# Reshaping an antibody against a flagellar operon protein

The starting design is an antibody Fv that sits on a flagellar operon protein from Bacteriovoracales, mostly through its heavy-chain loops.

Target sequence: MERVTHQLTISKHAKKRLLERQIHFSENDYSRLNEAAHKLKLKGVKESLVITDDAAFILDIDRYCLITAVNKDELSDNIFTKIDATMIL

Starting design: VH: QVQLVQSGAEVKKPGASVKVSCKASGYTFTKYIMNWVRQAPRQGLEWMGMIIPTWNFARYAQKFKDRVTMTRDTSTSTVYMELSSLRSEDTAVYYCARLPDADLDPDMAYWGQGTLVTVSS VL: DIVMTQTPLSLSVTPGQPASISCRSSESLLNSSGNNRLYWYLHKPGQPPQLLIYLASNLASGVPDRFSGSGSGTDFTLKISRVEAEDVGVYYCMQDRPGKVTFGGGTKVEIK

The predicted pose of the binder on its target:
């Protein structure tokens, strides 16, 4: 049985940031973020930071959308004021 | 079984620095934020800041921002809190803690045993 | 920063009698998901703090059901239906909205 009717969408801005920052974004990375978004949706989270070994991602959970991606050098205190939650993968 | 084991008690003079360690075991160290909390004699609990171990990224309470540094060593699953320019009011028990995460593990908290730091002239 | 105010500062309770502790926040602790980001801890001498209540009203694992939490927004209450000798210590409310933590000033509970 195939899983999931909802899929995380990747915004134009996020696609641009992945390319500009040379962030590798594999099918496995997508699958992990999609699964994370599902878990956060069930908990009622609206916006979340999701951190992997390689990058951090800002997700709009209500819209099921990857908004942007940053690397280690770009993570700053003001990102935390814009999100409800932080999940580390 | 989750355990947080801290370094031993320290006695320091005013103006010195102290570095307290906290070794984590029983869970995936890099998947959880670590917090530092202190309690001075006859005072309440006071949050000092937190670290995201994966990225060695820390956020500090405004009161401590200029004097505290939090770091980690992933190879030993250890976090460190260094407090500089010590004053007598910094005499306290210092705790590392994995506090509840409202989104992931809202019902679980784990605390180290505490480290007494005494600052005396 | 969100200021957390606890009352009373201390309680002296006859064993078997109820106790009630109030915590008020300077801002609403209710998040967009409908959860109040409010926690209750007991800090006994010589031990690390112990989580009693999470998200305002949920009992933490291993905590006796004589403890209960209630409230929403800015006003919260911890109740102990029958105080026992093992309940002695300092009780703290804690909040973690918006991603920074603050504690209340504490309420000392003693047996008289």
């Amino acid at each position: 049985m195939e899983r999931v009717t909802h899929q995380l969408t990747i915004s134009k801005h996020a696609k641009k940031r992945l390319l500009e920052r040379q962030i590798h974004f594999s099918e496995n990375d997508y699958s992990r973020l999609n699964e994370a978004a599902h878990k956060l949706k069930l908990k009622g989270v609206k916006e979340s930071l999701v951190i992997t070994d390689d990058a951090a991602f800002i997700l709009d959970i209500d819209r099921y959308c990857l908004i942007t991606a940053v690397n280690k050098d770009e993570l700053s205190d003001n990102i935390f004021t814009k999100i409800d939650a932080t999940m580390i993968l | 079984q989750v355990q947080l084991v801290q370094s031993g008690a320290e006695v320091k003079k005013p103006g010195a620095s102290v570095k307290v360690s906290c070794k984590a075991s029983g869970y995936t160290f890099t998947k959880y934020i670590m917090n530092w909390v202190r309690q001075a004699p006859r005072q309440g609990l006071e949050w000092m800041g937190m670290i995201i171990p994966t990225w060695n990224f820390a956020r500090y309470a405004q009161k401590f921002k200029d004097r505290v540094t939090m770091t980690r060593d992933t190879s030993t699953s250890t976090v460190y809190m260094e407090l500089s320019s010590l004053r007598s009011e910094d005499t306290a028990v210092y705790y590392c803690a994995r506090l509840p995460d409202a989104d992931l593990d809202p019902d679980m908290a784990y605390w180290g045993q505490g480290t007494l730091v005494t600052v005396s002239s | 920063d969100i200021v957390m105010t606890q009352t009373p500062l201390s309680l002296s309770v006859t064993p078997g009698q109820p106790a009630s502790i109030s915590c008020r926040s300077s801002e609403s602790l209710l998040n967009s998901s409908g959860n109040n980001r409010l926690y209750w801890y007991l800090h006994k001498p010589g031990q690390p703090p112990q989580l009693l209540i999470y998200l305002a009203s949920n009992l933490a694992s291993g905590v006796p059901d004589r403890f209960s939490g209630s409230g929403s927004g800015t006003d919260f209450t911890l109740k102990i239906s029958r105080v026992e000798a093992e309940d002695v210590g300092v009780y703290y409310c804690m909040q973690d909205r918006p991603g920074k933590v603050t504690f209340g000033g504490g309420t000392k509970v003693e047996i008289k």

In CDR-H2, heavy-chain I52, W55 and F57 cover a hydrophobic patch around target I51, L75 and F80. CDR-H3 reaches target K43 and M87, while CDR-L1 meets target K46 and D84. Numbering is sequential along each chain, and antibody residues are marked heavy-chain or light-chain.

All structures and outcomes here come from comparing computer predictions, and none is measured. Each round modifies the best design so far.

## Round 1: heavy-chain K31I and R59K

Heavy-chain K31 touches target L89, while heavy-chain R59 forms a salt bridge with target D77 and rests on F80. What does replacing both do?

Predicted affinity falls sharply, and no reliable pose emerges. Lysine keeps the charge, so arginine's reach may matter, though either replacement could be responsible.

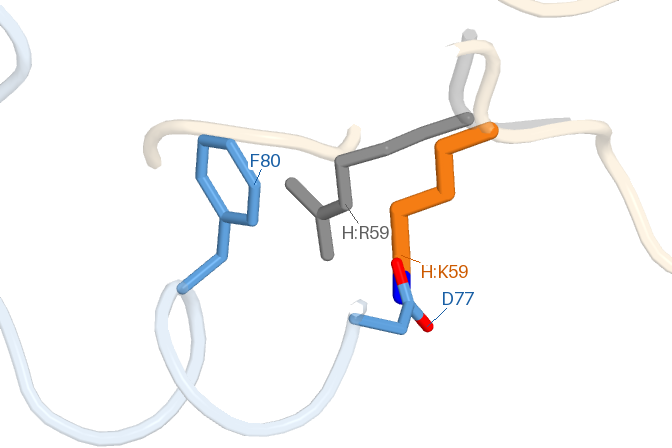
Heavy-chain R59K is overlaid on the earlier pose near target D77 and F80, with the old side chain gray, the new orange and the target blue. Throughout, dashed lines are the polar contacts of just the one model drawn; only those that persist from model to model count as bonds in the text.

## Round 2: heavy-chain R59N and L104E

What if heavy-chain R59, the partner of target D77, becomes neutral, and heavy-chain L104, against target M87, becomes acidic?

This variant is predicted to bind far worse and cannot be placed with confidence. Losing a salt bridge and charging a hydrophobic contact are both plausible costs.

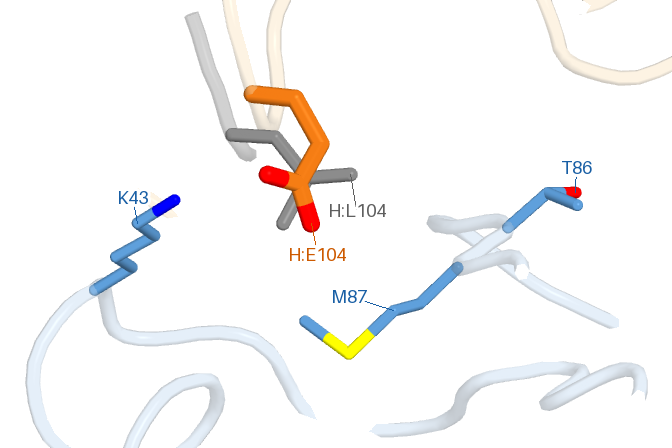
Heavy-chain L104E is shown with target K43, T86 and M87.

## Round 3: heavy-chain I33F and D101F

Heavy-chain I33 and D101 only graze target I88 and T86, respectively. How do two phenylalanines fare?

Predicted affinity rises, and both are carried forward. Heavy-chain F33 lies against target I51, T86 and I88, probably filling spare room, while heavy-chain F101 finds no lasting contact. Heavy-chain A102 gains a backbone hydrogen bond with target T86, and light-chain K100 a salt bridge with target D77.

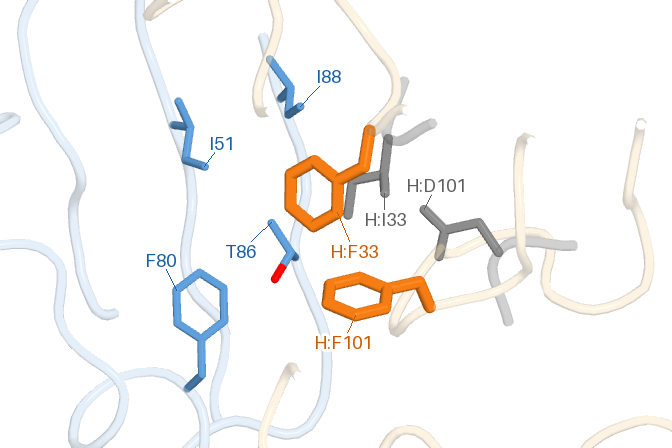
Heavy-chain I33F and D101F appear with target I51, F80, T86 and I88.

## Round 4: heavy-chain T54V and light-chain R37Y

Heavy-chain T54 rests on target D53, and light-chain R37 brushes target D84. What comes of making both less polar?

The pair is predicted to be strongly deleterious. Valine still touches target D53, but tyrosine has no steady partner, and CDR-H3 loses hydrogen bonds to target T86 and K43, suggesting a shifted fit.

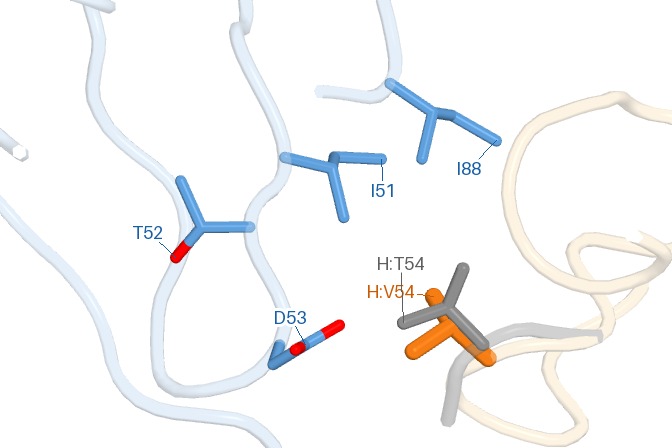
Heavy-chain T54V is shown with target T52, D53 and I88.

## Round 5: heavy-chain F33Y and light-chain S33W

Heavy-chain F33 contacts target I51, T86 and I88, and light-chain S33 hydrogen-bonds to target D84 and the K46 backbone. What happens when both grow?

Predicted affinity falls steeply. Tyrosine loses target I51, and tryptophan leans on target D84 without either of serine's bonds. This polar spot probably suits a small hydroxyl.

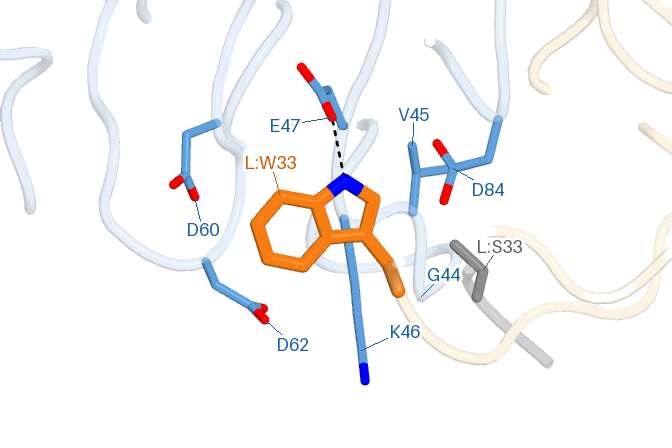
Light-chain S33W appears with target G44, K46 and D84.

## Round 6: heavy-chain F33I, W55P and L104Y

Heavy-chain W55 touches target I51, A55, A56, K72 and L75 and hydrogen-bonds to the T52 backbone. Heavy-chain F33 meets target I51, T86 and I88, and heavy-chain L104 meets target L40, K43 and M87. How does replacing all three turn out?

The design is predicted to bind far worse. Proline keeps only target I51 and K72, isoleucine only T86, and tyrosine only M87. Thinner packing is the likely cause.

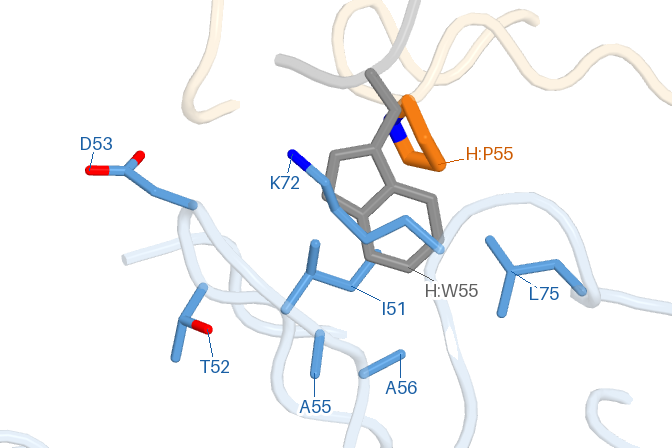
Heavy-chain W55P is shown with target I51, T52, K72 and L75.

## Round 7: heavy-chain I52F and A102Q, light-chain S33W

Heavy-chain I52 touches target I51, heavy-chain A102 adjoins target A85 and T86, and light-chain S33 bonds to target K46 and D84. What does added bulk do here?

Predicted affinity falls a long way, leaving the pose uncertain. Crowding is possible, but there are no dependable contacts to show it.

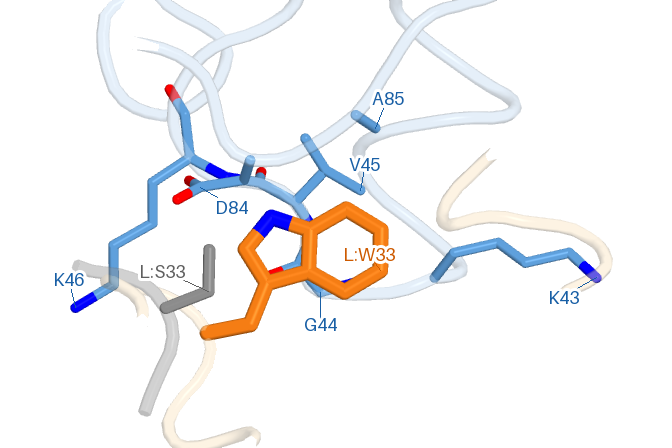
Light-chain S33W is overlaid on the earlier pose near target K46 and D84.

## Round 8: heavy-chain A102W and light-chain R97N

Heavy-chain A102 touches target A85 and bonds backbone to backbone with target T86, while light-chain R97 skims target F80. How do tryptophan and asparagine compare?

Together they are predicted to be deleterious. Tryptophan reaches target D84 and A85 but loses the backbone bond, perhaps by displacing the loop. Asparagine makes only faint contact.

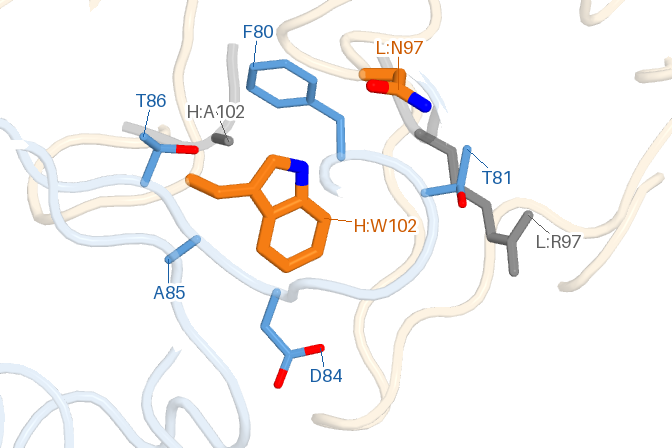
Heavy-chain A102W and light-chain R97N appear with target F80, D84, A85 and T86.

## Round 9: heavy-chain A102G and light-chain P98S

Heavy-chain A102 still adjoins target A85 and T86, and light-chain P98 grazes target D77, F80 and T81. What do more flexible residues do?

The variant is predicted to bind better, and both replacements stay. Glycine only brushes target T86, but serine settles against target T81, and heavy-chain F101 now meets target F80 and T86. Freer backbones may help both loops seat themselves.

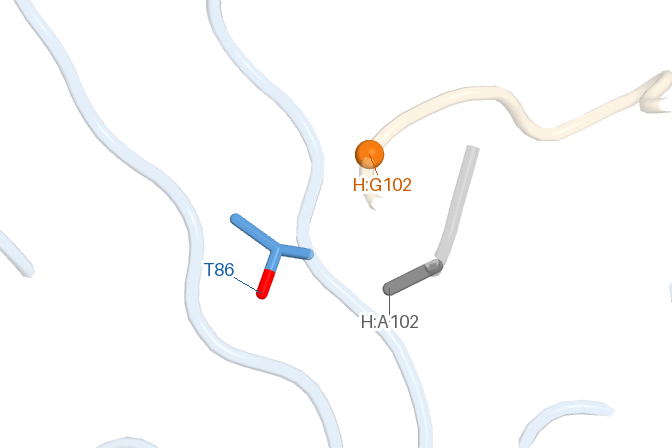
Heavy-chain A102G is shown near target T86, with the old binder overlaid on the new pose.

## Round 10: heavy-chain W55P and light-chain S33D

Heavy-chain W55 covers the patch around target I51, and light-chain S33 bonds to target K46 and D84. What follows from proline and aspartate?

The combination is predicted to be highly deleterious and yields no trustworthy pose. Proline cannot supply tryptophan's broad ring, and aspartate may repel target D84.

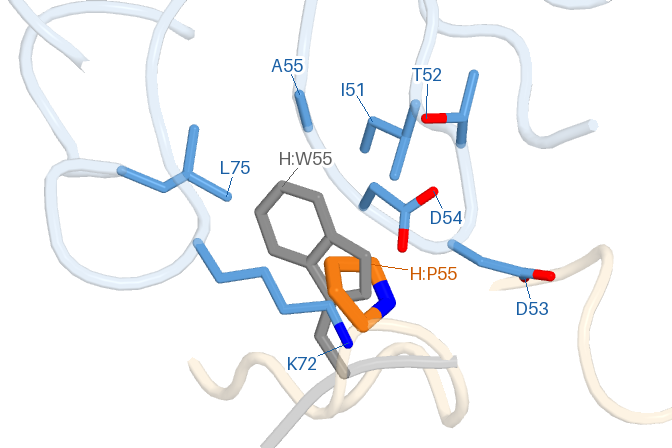
Heavy-chain W55P is overlaid on the earlier pose near target I51, K72 and L75.

## Round 11: heavy-chain F33I, light-chain N31D and S98V

Heavy-chain F33 touches target T86 and I88, light-chain N31 bonds to the target D84 backbone, and light-chain S98 touches target T81. Where do these replacements lead?

Predicted affinity falls sharply. Valine keeps target T81, but isoleucine scarcely reaches the target, and aspartate sets a negative charge beside target D84. Lost packing and repulsion may both contribute.

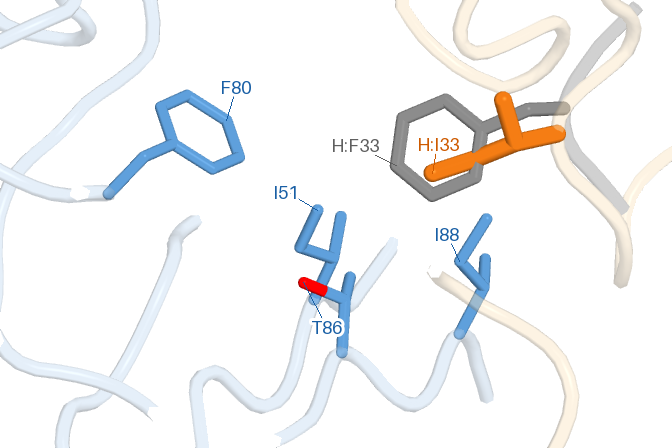
Heavy-chain F33I appears with target I51, F80, T86 and I88.

## Round 12: heavy-chain F33Y and F57K, light-chain N31D

Heavy-chain F57 lies on target L75, S76 and F80. What if it changes along with heavy-chain F33, against target T86 and I88, and light-chain N31, bonded to target D84?

The result is predicted to bind far worse. Tyrosine adds a hydrogen bond to target T86, lysine turns to target K72, and aspartate faces target D84. Burying tyrosine's hydroxyl may cost more than its bond returns, but the contacts do not settle the cause.

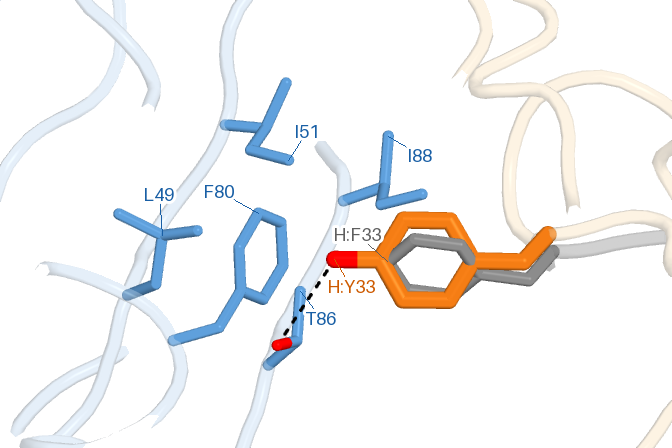
Heavy-chain F33Y is shown with target L49, I51, T86 and I88.

## Round 13: heavy-chain T54I and F57K, light-chain N31D

Heavy-chain T54 touches target D53, heavy-chain F57 covers target L75, S76 and F80, and light-chain N31 bonds to target D84. How does this trio of replacements fare?

It is predicted to be beneficial, and all three are kept. Isoleucine extends to target I88, and lysine forms a salt bridge with target D73, although aspartate remains near the like charge of target D84. Two replacements are shared with round 12, so the difference lies in adding heavy-chain I54, keeping heavy-chain F33, or both.

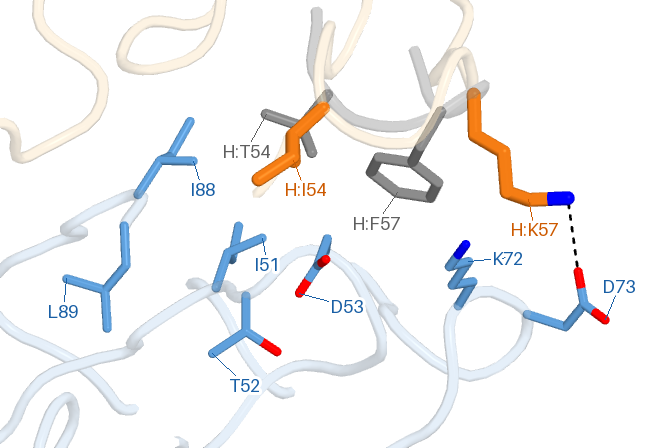
Heavy-chain T54I and F57K appear with target D53, K72, D73 and I88.

## Round 14: heavy-chain Y32F and light-chain R97K

Heavy-chain Y32 skims target I88, while light-chain R97 now bonds to the backbone of target F80, T81 and I83. What do two conservative replacements do?

They are predicted to be about neutral and are not kept. Phenylalanine stays peripheral, and lysine retains only the bond to target T81, suggesting the other two add little.

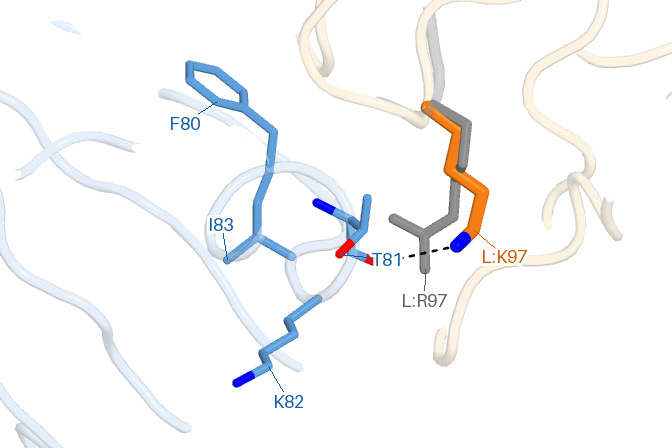
Light-chain R97K is shown with target F80, T81 and I83.

## Round 15: heavy-chain F33I and G102A

Heavy-chain F33 now touches target I51, F80, T86 and I88, and heavy-chain G102 bonds to the target T86 backbone. What if both revert?

Predicted affinity falls. Alanine keeps the bond and adds contact with target A85, whereas isoleucine merely grazes target I88, making the missing ring the likelier cause.

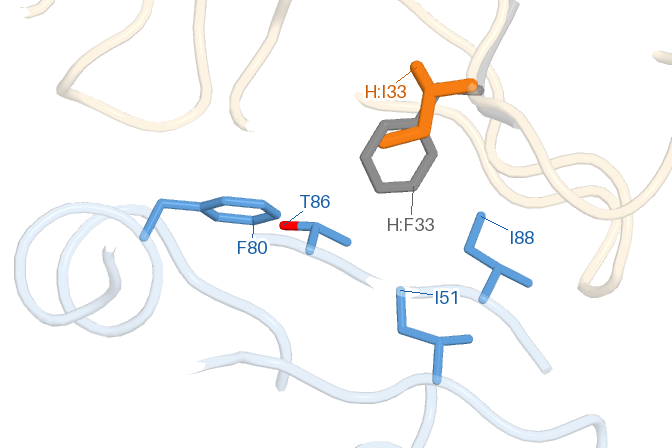
Heavy-chain F33I is drawn with target I51, F80, T86 and I88.

## Round 16: heavy-chain I52F and W55M, light-chain G99Y

Heavy-chain W55 covers the patch around target I51, heavy-chain I52 brushes target L75, and light-chain G99 skims target D77 and F80. What does redistributing the rings do?

This design is predicted to bind much worse, with no dependable pose. Methionine may not replace tryptophan's packing and hydrogen bond, and the new rings may crowd the interface.

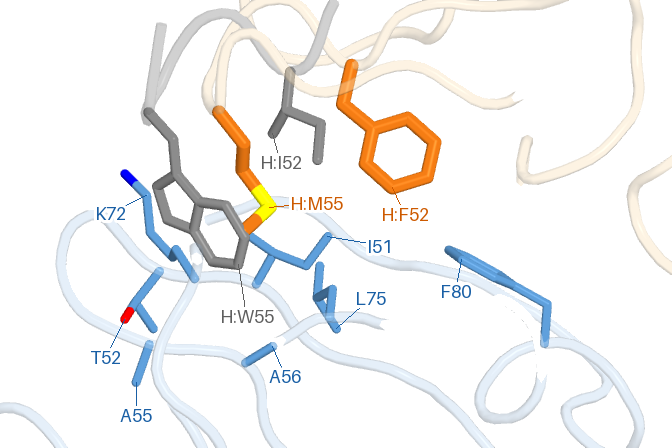
Heavy-chain W55M and I52F appear with target I51, T52, L75 and F80.

## Round 17: heavy-chain I54F and D103L, light-chain S33N

Heavy-chain I54 touches target D53 and I88, heavy-chain D103 grazes target T86, and light-chain S33 bonds to target K46 and D84. How do their replacements compare?

Predicted affinity falls steeply. Phenylalanine adds target T52 and leucine rests on target T86, but asparagine loses the bonds to target D84. Heavy-chain R59 and F101 also lose hydrogen bonds, and these losses may outweigh the extra packing.

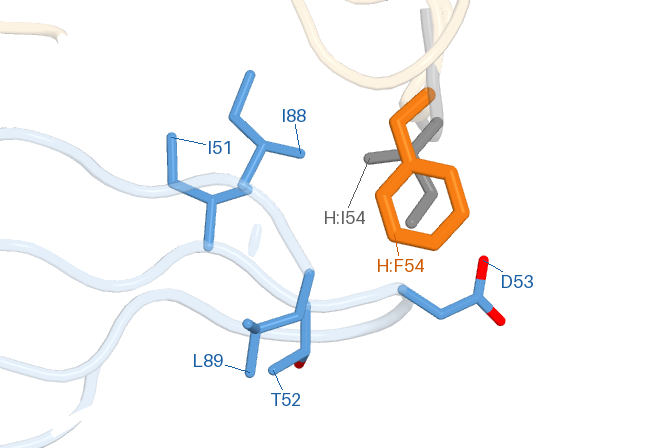
Heavy-chain I54F is shown with target T52, D53 and I88.

## The design with heavy-chain I33F, T54I, F57K, D101F and A102G, light-chain N31D and P98S

The best design overall comes from round 13 and is predicted to bind far better than the start.

Final design: VH: QVQLVQSGAEVKKPGASVKVSCKASGYTFTKYFMNWVRQAPRQGLEWMGMIIPIWNKARYAQKFKDRVTMTRDTSTSTVYMELSSLRSEDTAVYYCARLPFGDLDPDMAYWGQGTLVTVSS VL: DIVMTQTPLSLSVTPGQPASISCRSSESLLDSSGNNRLYWYLHKPGQPPQLLIYLASNLASGVPDRFSGSGSGTDFTLKISRVEAEDVGVYYCMQDRSGKVTFGGGTKVEIK

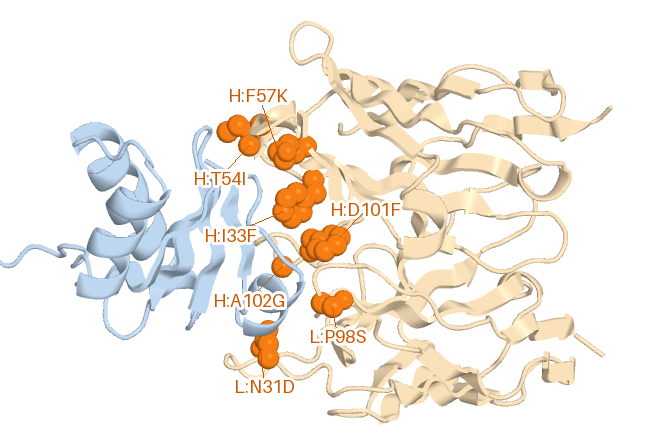
The whole complex shows the target in pale blue, the binder in pale orange and the changed side chains as orange spheres.

The predictions favor aromatic cover for the hydrophobic surface around target I51: phenylalanine at heavy-chain 33 and tryptophan at heavy-chain 55, supported by heavy-chain I54 and F101. They favor positive charges facing target D73 and D77, supplied by heavy-chain K57 and R59 and light-chain K100. Small residues appear to suit the close polar contacts, with heavy-chain G102 along target T86 and light-chain S32 and S33 bonding to target D84.

They disfavor isoleucine or tyrosine at heavy-chain 33, bulk at heavy-chain 102, and the tested replacements of heavy-chain W55, R59 and L104 and light-chain S33. Every round changes several residues, so these preferences are inferences, and light-chain D31, beside the acidic target D84, may be tolerated rather than helpful.